Designing a minibinder against FliT

A tryptophan, with its broad indole ring, stands at one end of a mostly helical site on the flagellar protein FliT from Budviciaceae. The rest of the site mixes nonpolar side chains with charged and polar ones. All structures and outcomes here are computed, not measured.

The target, possibly one domain of the protein: MDEVRAIRELGVELKRVASLHQWVRLVEVDKRIAALLLELRQRDVVAPDTLHAVKQLQLLHKKTVEYCRHEHEVLDQKMKQHQNNREGMAAYASVGYHPGE

The starting binder, 68 residues long: MKITLSVKIDGKYVKVEFDFSDPRDVVFRAYYEDDDGEEFSLSELLEIFYEVFNEILEKLEEKYEENN

In silico complex, binder last:
């Protein structure tokens, strides 16, 4: 079950880089996940254990998205507080649009 | 080999392109179908990946059900 292990390792890495706020690496992990999913889609048959592992990865990915959205909202609230005494900071981090750079 | 997907984000369609020419370095591009100059924030990129994930997983599940 080498692919089940690979899927689980991607989930561990996804959670790790998100918790460490390594946002550029998070996008790279997502690219690796997409590549694996698209390879599985090309197969005629996908094993039940593999499909289960993919579903668990999906749930973890959803939690990661919610975590990142929450971190964005916390920063936004801090910017609103600063806006009461002066114009707040502009954009929070523009990450991920040239991942090959 | 390039693969193109469309996913729906906040009521708009985003075209997502993968280039698998190098399997160790998958190139990813995403853009709104009607606005090719706009850059995505981290949250938007993660949501795009999540919608791509959902799309592919639904196809995998359909294939599994058909074969079992």

The binder lays a helix along the site, from L42 on the target's W23 to Y64 near the target's L51. Binder F18, F20 and F28, from the neighbouring strands and a loop, meet the target's K31, A34, A35 and L38. Each step mutates the running best, at first this design, and is compared with it.

Step 1. The predicted binding call for S43->Y is no real change. Serine, near the start of the binder's helix, only grazes the target's H72. Tyrosine lies against the target's H72 and R69 and hydrogen-bonds to the arginine, but these added contacts bring no clear benefit. The starting design remains the running best.

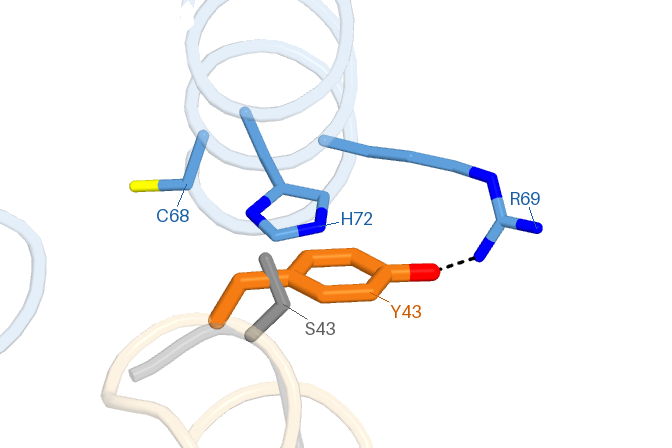
S43->Y near the target's C68, R69 and H72, with the old side chain in gray, the new one in orange and target residues in blue. The close-ups each come from a single predicted structure, whose polar contacts are dashed; the text goes by what most predictions agree on, which may be fewer bonds.

Step 2. L46->N + Y50->D, placed in the running best, shifts predicted binding sharply downward. In the binder's helix, L46 rests on the target's L26 and C68, and Y50 on its H61 and K62. The variant has no reliable pose, so its contacts are unknown. Trading two large side chains for small polar ones plausibly costs packing, though their effects cannot be separated here.

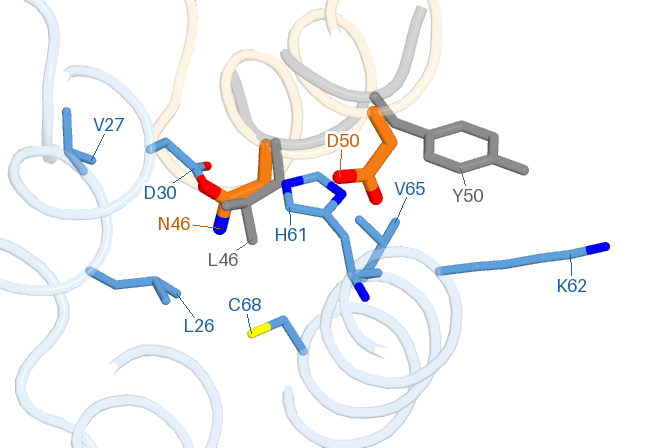
L46->N + Y50->D, laid onto the earlier pose, with the target's L26, H61, K62 and C68.

Step 3. The predicted change in binding for F49->S + Y50->D + F53->L is a decrease. Binder F49 lies on the target's D30 and K31, while F53 fits among the target's I33, L37, V54, L57, Q58 and H61. The variant cannot be placed with confidence. Removing three rings from mid-helix probably leaves this surface poorly filled.

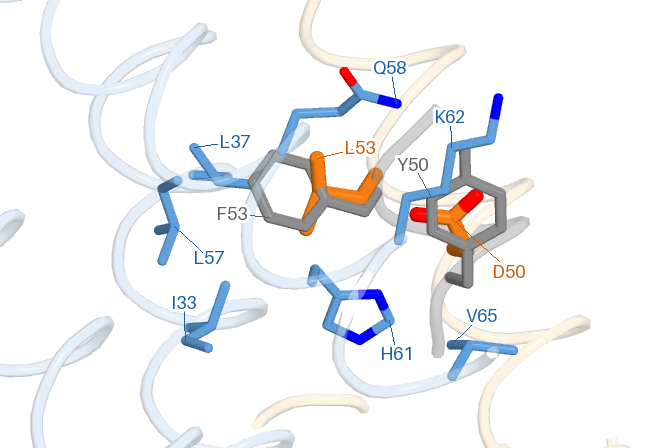
F53->L and Y50->D with the target's I33, L37, H61 and K62.

Step 4. Once E39->D + F49->R is made, the predicted interaction is undermined. E39, in a binder loop, has no lasting target contact, whereas F49 is in the interface. Arginine might in principle pair with the target's D30, but it also brings positive charge near the target's K31 and gives up the ring. The pose is uncertain, so position 49 is only the likelier cause.

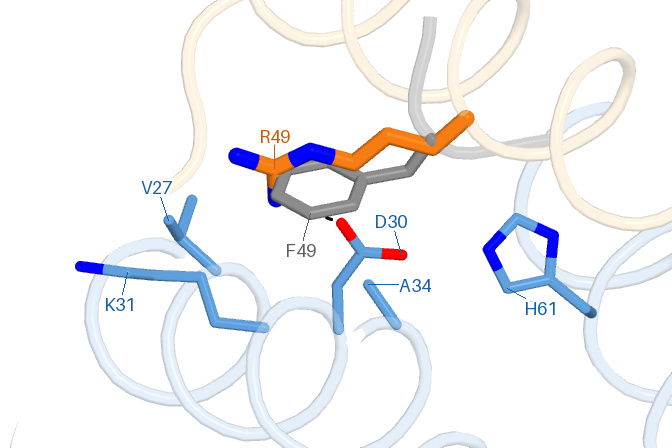
F49->R with the target's D30, K31, A34 and H61.

Step 5. The predicted binding call for L46->I + Y50->D is a gain. Isoleucine keeps the contact with the target's L26 and touches V65 in place of C68. Aspartate gives up tyrosine's packing on the target's H61, but forms a salt bridge with K62 and touches V65. This variant differs from that of step 2 only at position 46, so isoleucine is much preferred to asparagine there, presumably because the surface is nonpolar. How the gain divides between the two mutations is unknown, and both enter the running best.

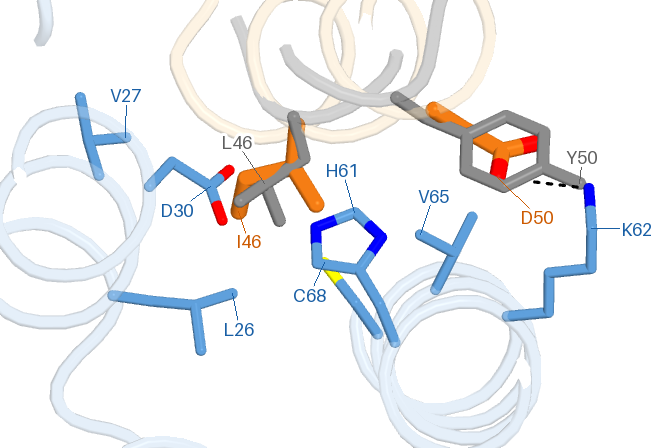
L46->I + Y50->D with the target's L26, K62, V65 and C68.

Step 6. S43->Y, placed in the new running best, favorably shifts predicted binding. Serine touches only the target's H72, while tyrosine spans W23, C68 and H72. Binder I46 also reaches the target's W23, and binder L42 reaches V27. The same mutation was neutral in step 1, where the ring lay on the target's R69 and H72. Its value depends on its neighbours, perhaps because it now joins a nonpolar cluster around the tryptophan. Y43 is carried forward.

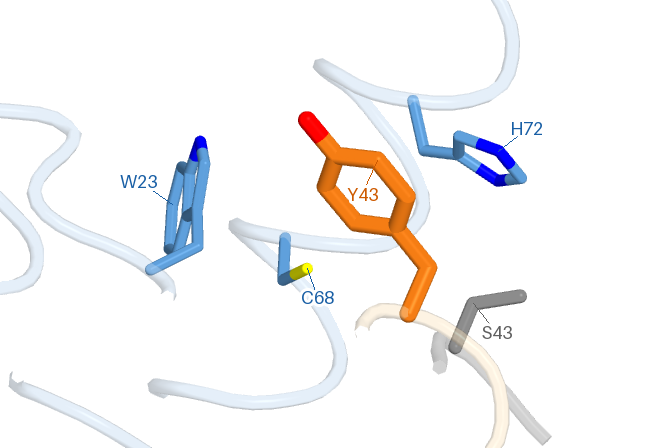
S43->Y with the target's W23, C68 and H72.

Step 7. The predicted change in binding for K59->Q + L60->I + Y64->Q is an increase. All three lie toward the end of the binder's helix. K59 hardly reaches the target's R41, whereas glutamine packs and hydrogen-bonds there without setting one positive charge beside another. I60 keeps leucine's contacts with the target's L40 and R41 and adds L37. Q64 leaves tyrosine's partners, the target's P48 and L51, to hydrogen-bond to the loop backbone at D44 and V46 and rest on V45 and V46. No one mutation can take the credit, and all three join the running best.

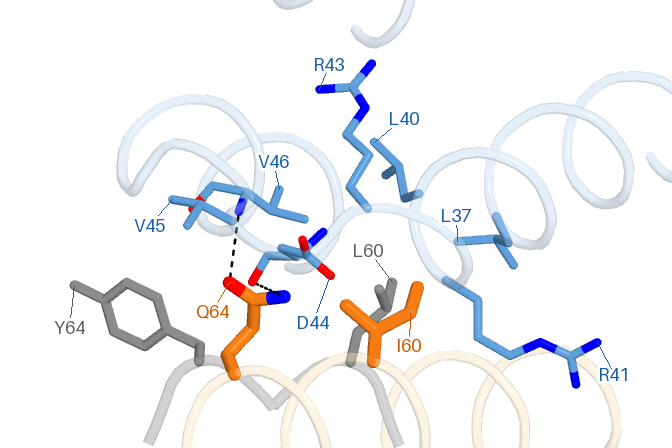
L60->I and Y64->Q with the target's L37, L40, R41, D44, V45 and V46.

Step 8. Once F20->Y + Y43->L + F53->Q is made, the predicted interaction is severely undermined. Binder F20 covers the target's A34, A35 and L38, Y43 covers W23 and C68, and F53 fills its largely nonpolar pocket. No dependable pose emerges. A polar amide in that pocket is a natural suspect, but the added hydroxyl at 20 and the lost ring at 43 may also contribute.

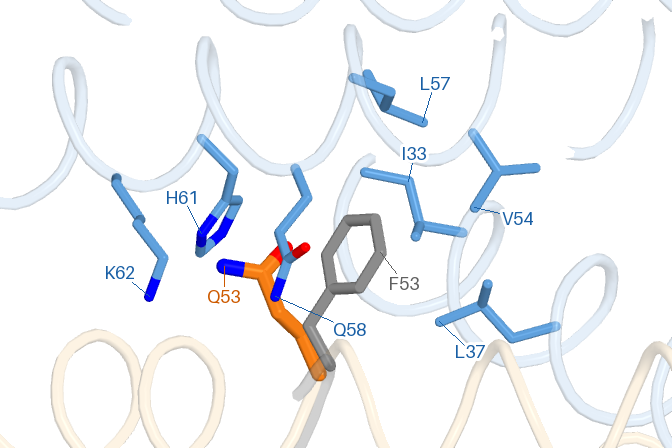
F53->Q, laid onto the earlier pose, with the target's I33, L37, V54, L57 and H61.

Step 9. The predicted binding call for F49->Y is a large loss. In the running best, F49 sits against the target's D30, I33, A34 and H61. Tyrosine keeps only D30 of these and touches K31, and binder F20 loses the target's A34. The likely reading is that this snug space has no room for a hydroxyl, so the ring is displaced.

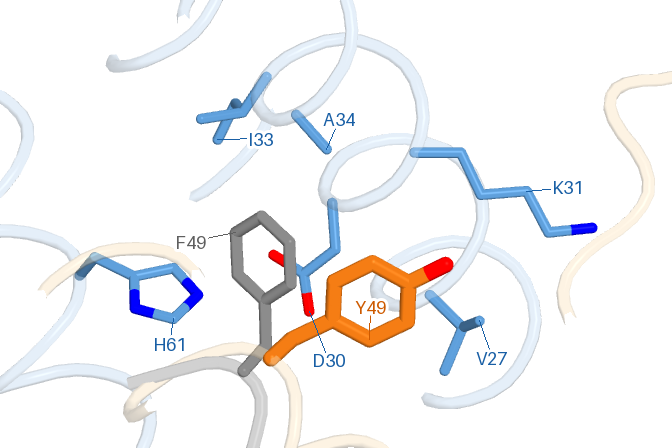
F49->Y with the target's D30, K31, I33, A34 and H61.

Step 10. F18->L + D50->F, placed in the running best, shifts predicted binding strongly for the worse. On the binder's second strand, leucine keeps phenylalanine's contact with the target's A34 and adds L38. F50 lies on the target's H61, K62 and V65 but cannot form aspartate's salt bridge with K62. The lost charge pair may matter, though this step alone cannot show it.

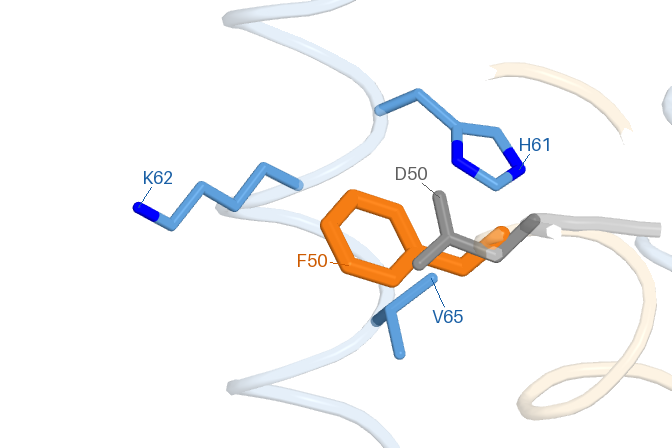
D50->F with the target's H61, K62 and V65.

Step 11. The predicted change in binding for F18->L + Y43->S + F49->M is a steep decrease. Binder L18 again touches the target's A34 and L38, and M49 keeps all of phenylalanine's partners. Serine at 43 gives up the target's W23 and C68, and binder F20 slips off A34 and A35. Undoing the gain of step 6 probably contributes, and methionine cannot be judged separately.

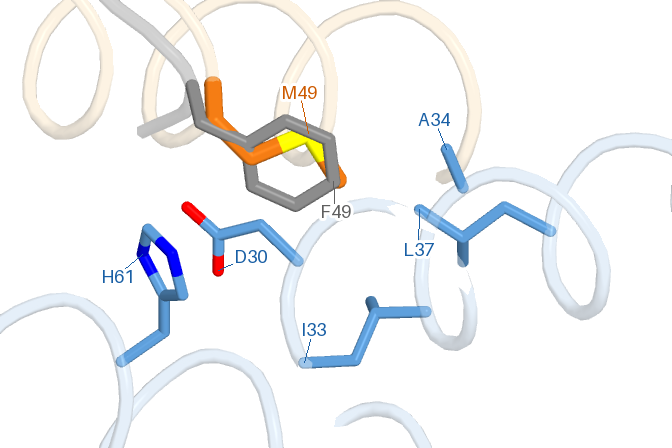
F49->M with the target's D30, I33, A34 and H61.

Step 12. Once D50->F is made alone, the predicted interaction is greatly weakened. The ring again replaces the salt bridge to the target's K62 with packing on H61, K62 and V65. Farther away, binder V26 loses its packing and backbone hydrogen bond with the target's K31, and binder F20 loses A34. In this setting, charge pairing appears to be worth more than bulk.

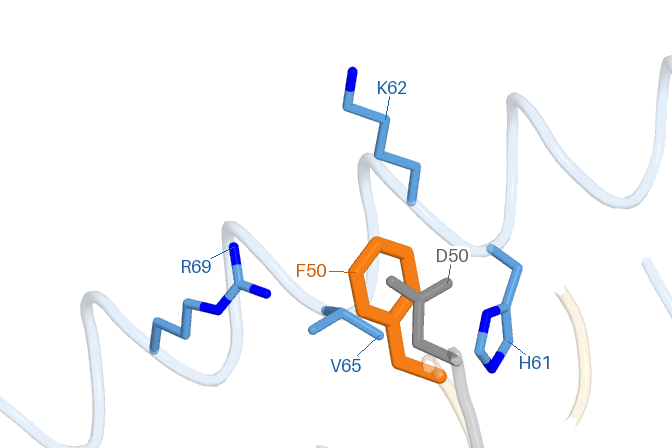
D50->F with the target's H61, K62, V65 and R69.

Step 13. The predicted binding call for F18->L alone is a large loss. Leucine keeps the target's A34 and adds L38, so its own contacts do not explain the result. Elsewhere, binder L42 loses the target's V24 and V27, and binder I46 loses W23. The larger ring may help hold the binder's strands and helix in position. Each mutation of step 10 is thus costly by itself.

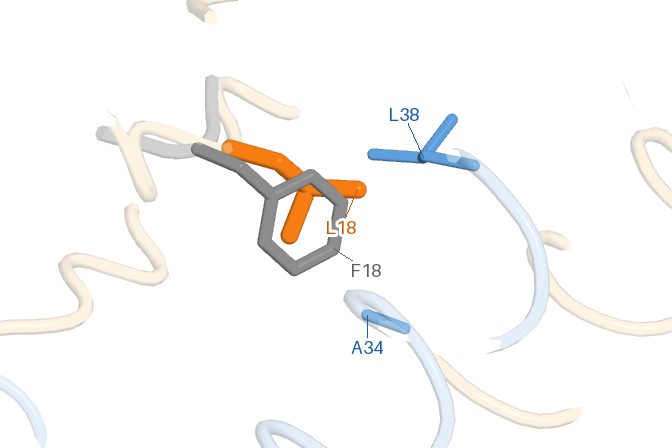
F18->L with the target's A34 and L38.

Step 14. F20->L + F49->Y, placed in the running best, shifts predicted binding far downward. Leucine in the binder's loop keeps the target's L38 but no longer covers A34 and A35. Y49 again touches the target's D30 and K31, while binder V26 loses its hydrogen bond to K31 and F28 its packing there. Since F49->Y is damaging alone, the effect of L20 remains unclear.

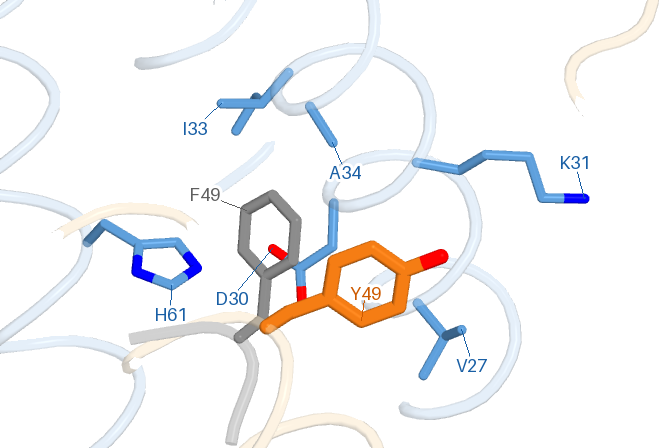
F49->Y with the target's D30, K31, I33, A34 and H61.

Step 15. The predicted change in binding for F49->Y + D50->F is a large decrease. Y49 leaves the target's I33, A34 and H61 for V27 and K31, keeping D30. F50 packs on the target's H61, K62 and V65 at the price of the salt bridge. Each is unfavorable alone, and neither rescues the other.

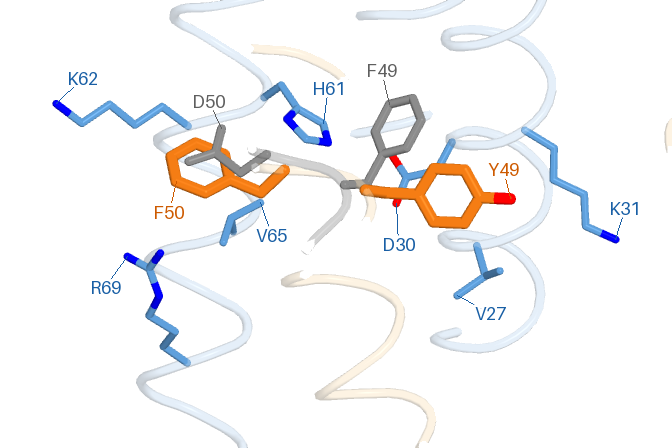
F49->Y + D50->F with the target's V27, D30, K31, H61, K62 and V65.

Step 16. Once F18->A is made, the predicted interaction is badly undermined. Phenylalanine touches the target's A34, but alanine makes no steady target contact, and the whole pose shifts. Together with step 13, this suggests that the ring supports the binder's shape or seating more than its modest direct contact implies.

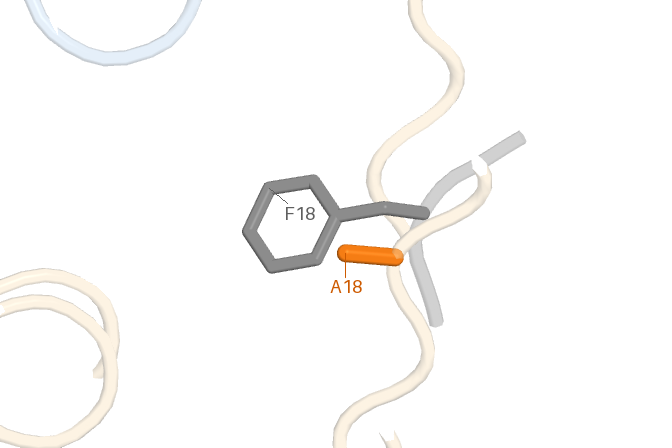
F18->A, with the old binder laid onto the new pose and no target residue close enough to be drawn.

The overall best design comes from step 7 and carries S43->Y + L46->I + Y50->D + K59->Q + L60->I + Y64->Q. It is predicted to bind far better than the start, with a confidently modelled interface.

Its sequence: MKITLSVKIDGKYVKVEFDFSDPRDVVFRAYYEDDDGEEFSLYELIEIFDEVFNEILEQIEEKQEENN

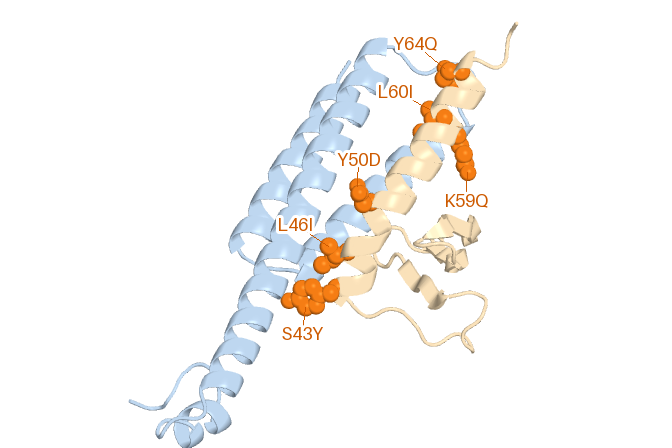
The whole final complex, with the target in pale blue, the binder in pale orange and side chains that differ from the start as orange spheres.

The predictions favor a binder helix with a nonpolar centre. Binder F49 fits against the target's I33, A34 and H61, and F53 fills the pocket around I33, L37, V54 and L57, although F53 was only ever changed alongside other residues. Beside the helix, binder F18 and F20 cover the surface around the target's A34. At the tryptophan end, the favored combination is nonpolar L42 and I46 with aromatic Y43, all on the target's W23.

Around this core, the predictions favor polar groups with definite partners, most clearly binder D50 opposite the target's K62. At the far end, binder Q59, I60 and Q64 are favored as a set against the target's L37, L40, R41 and the following loop. The things to avoid are a smaller side chain at 18, asparagine at 46, tyrosine at 49 and phenylalanine in place of the aspartate at 50, even where a substitution offers more contacts.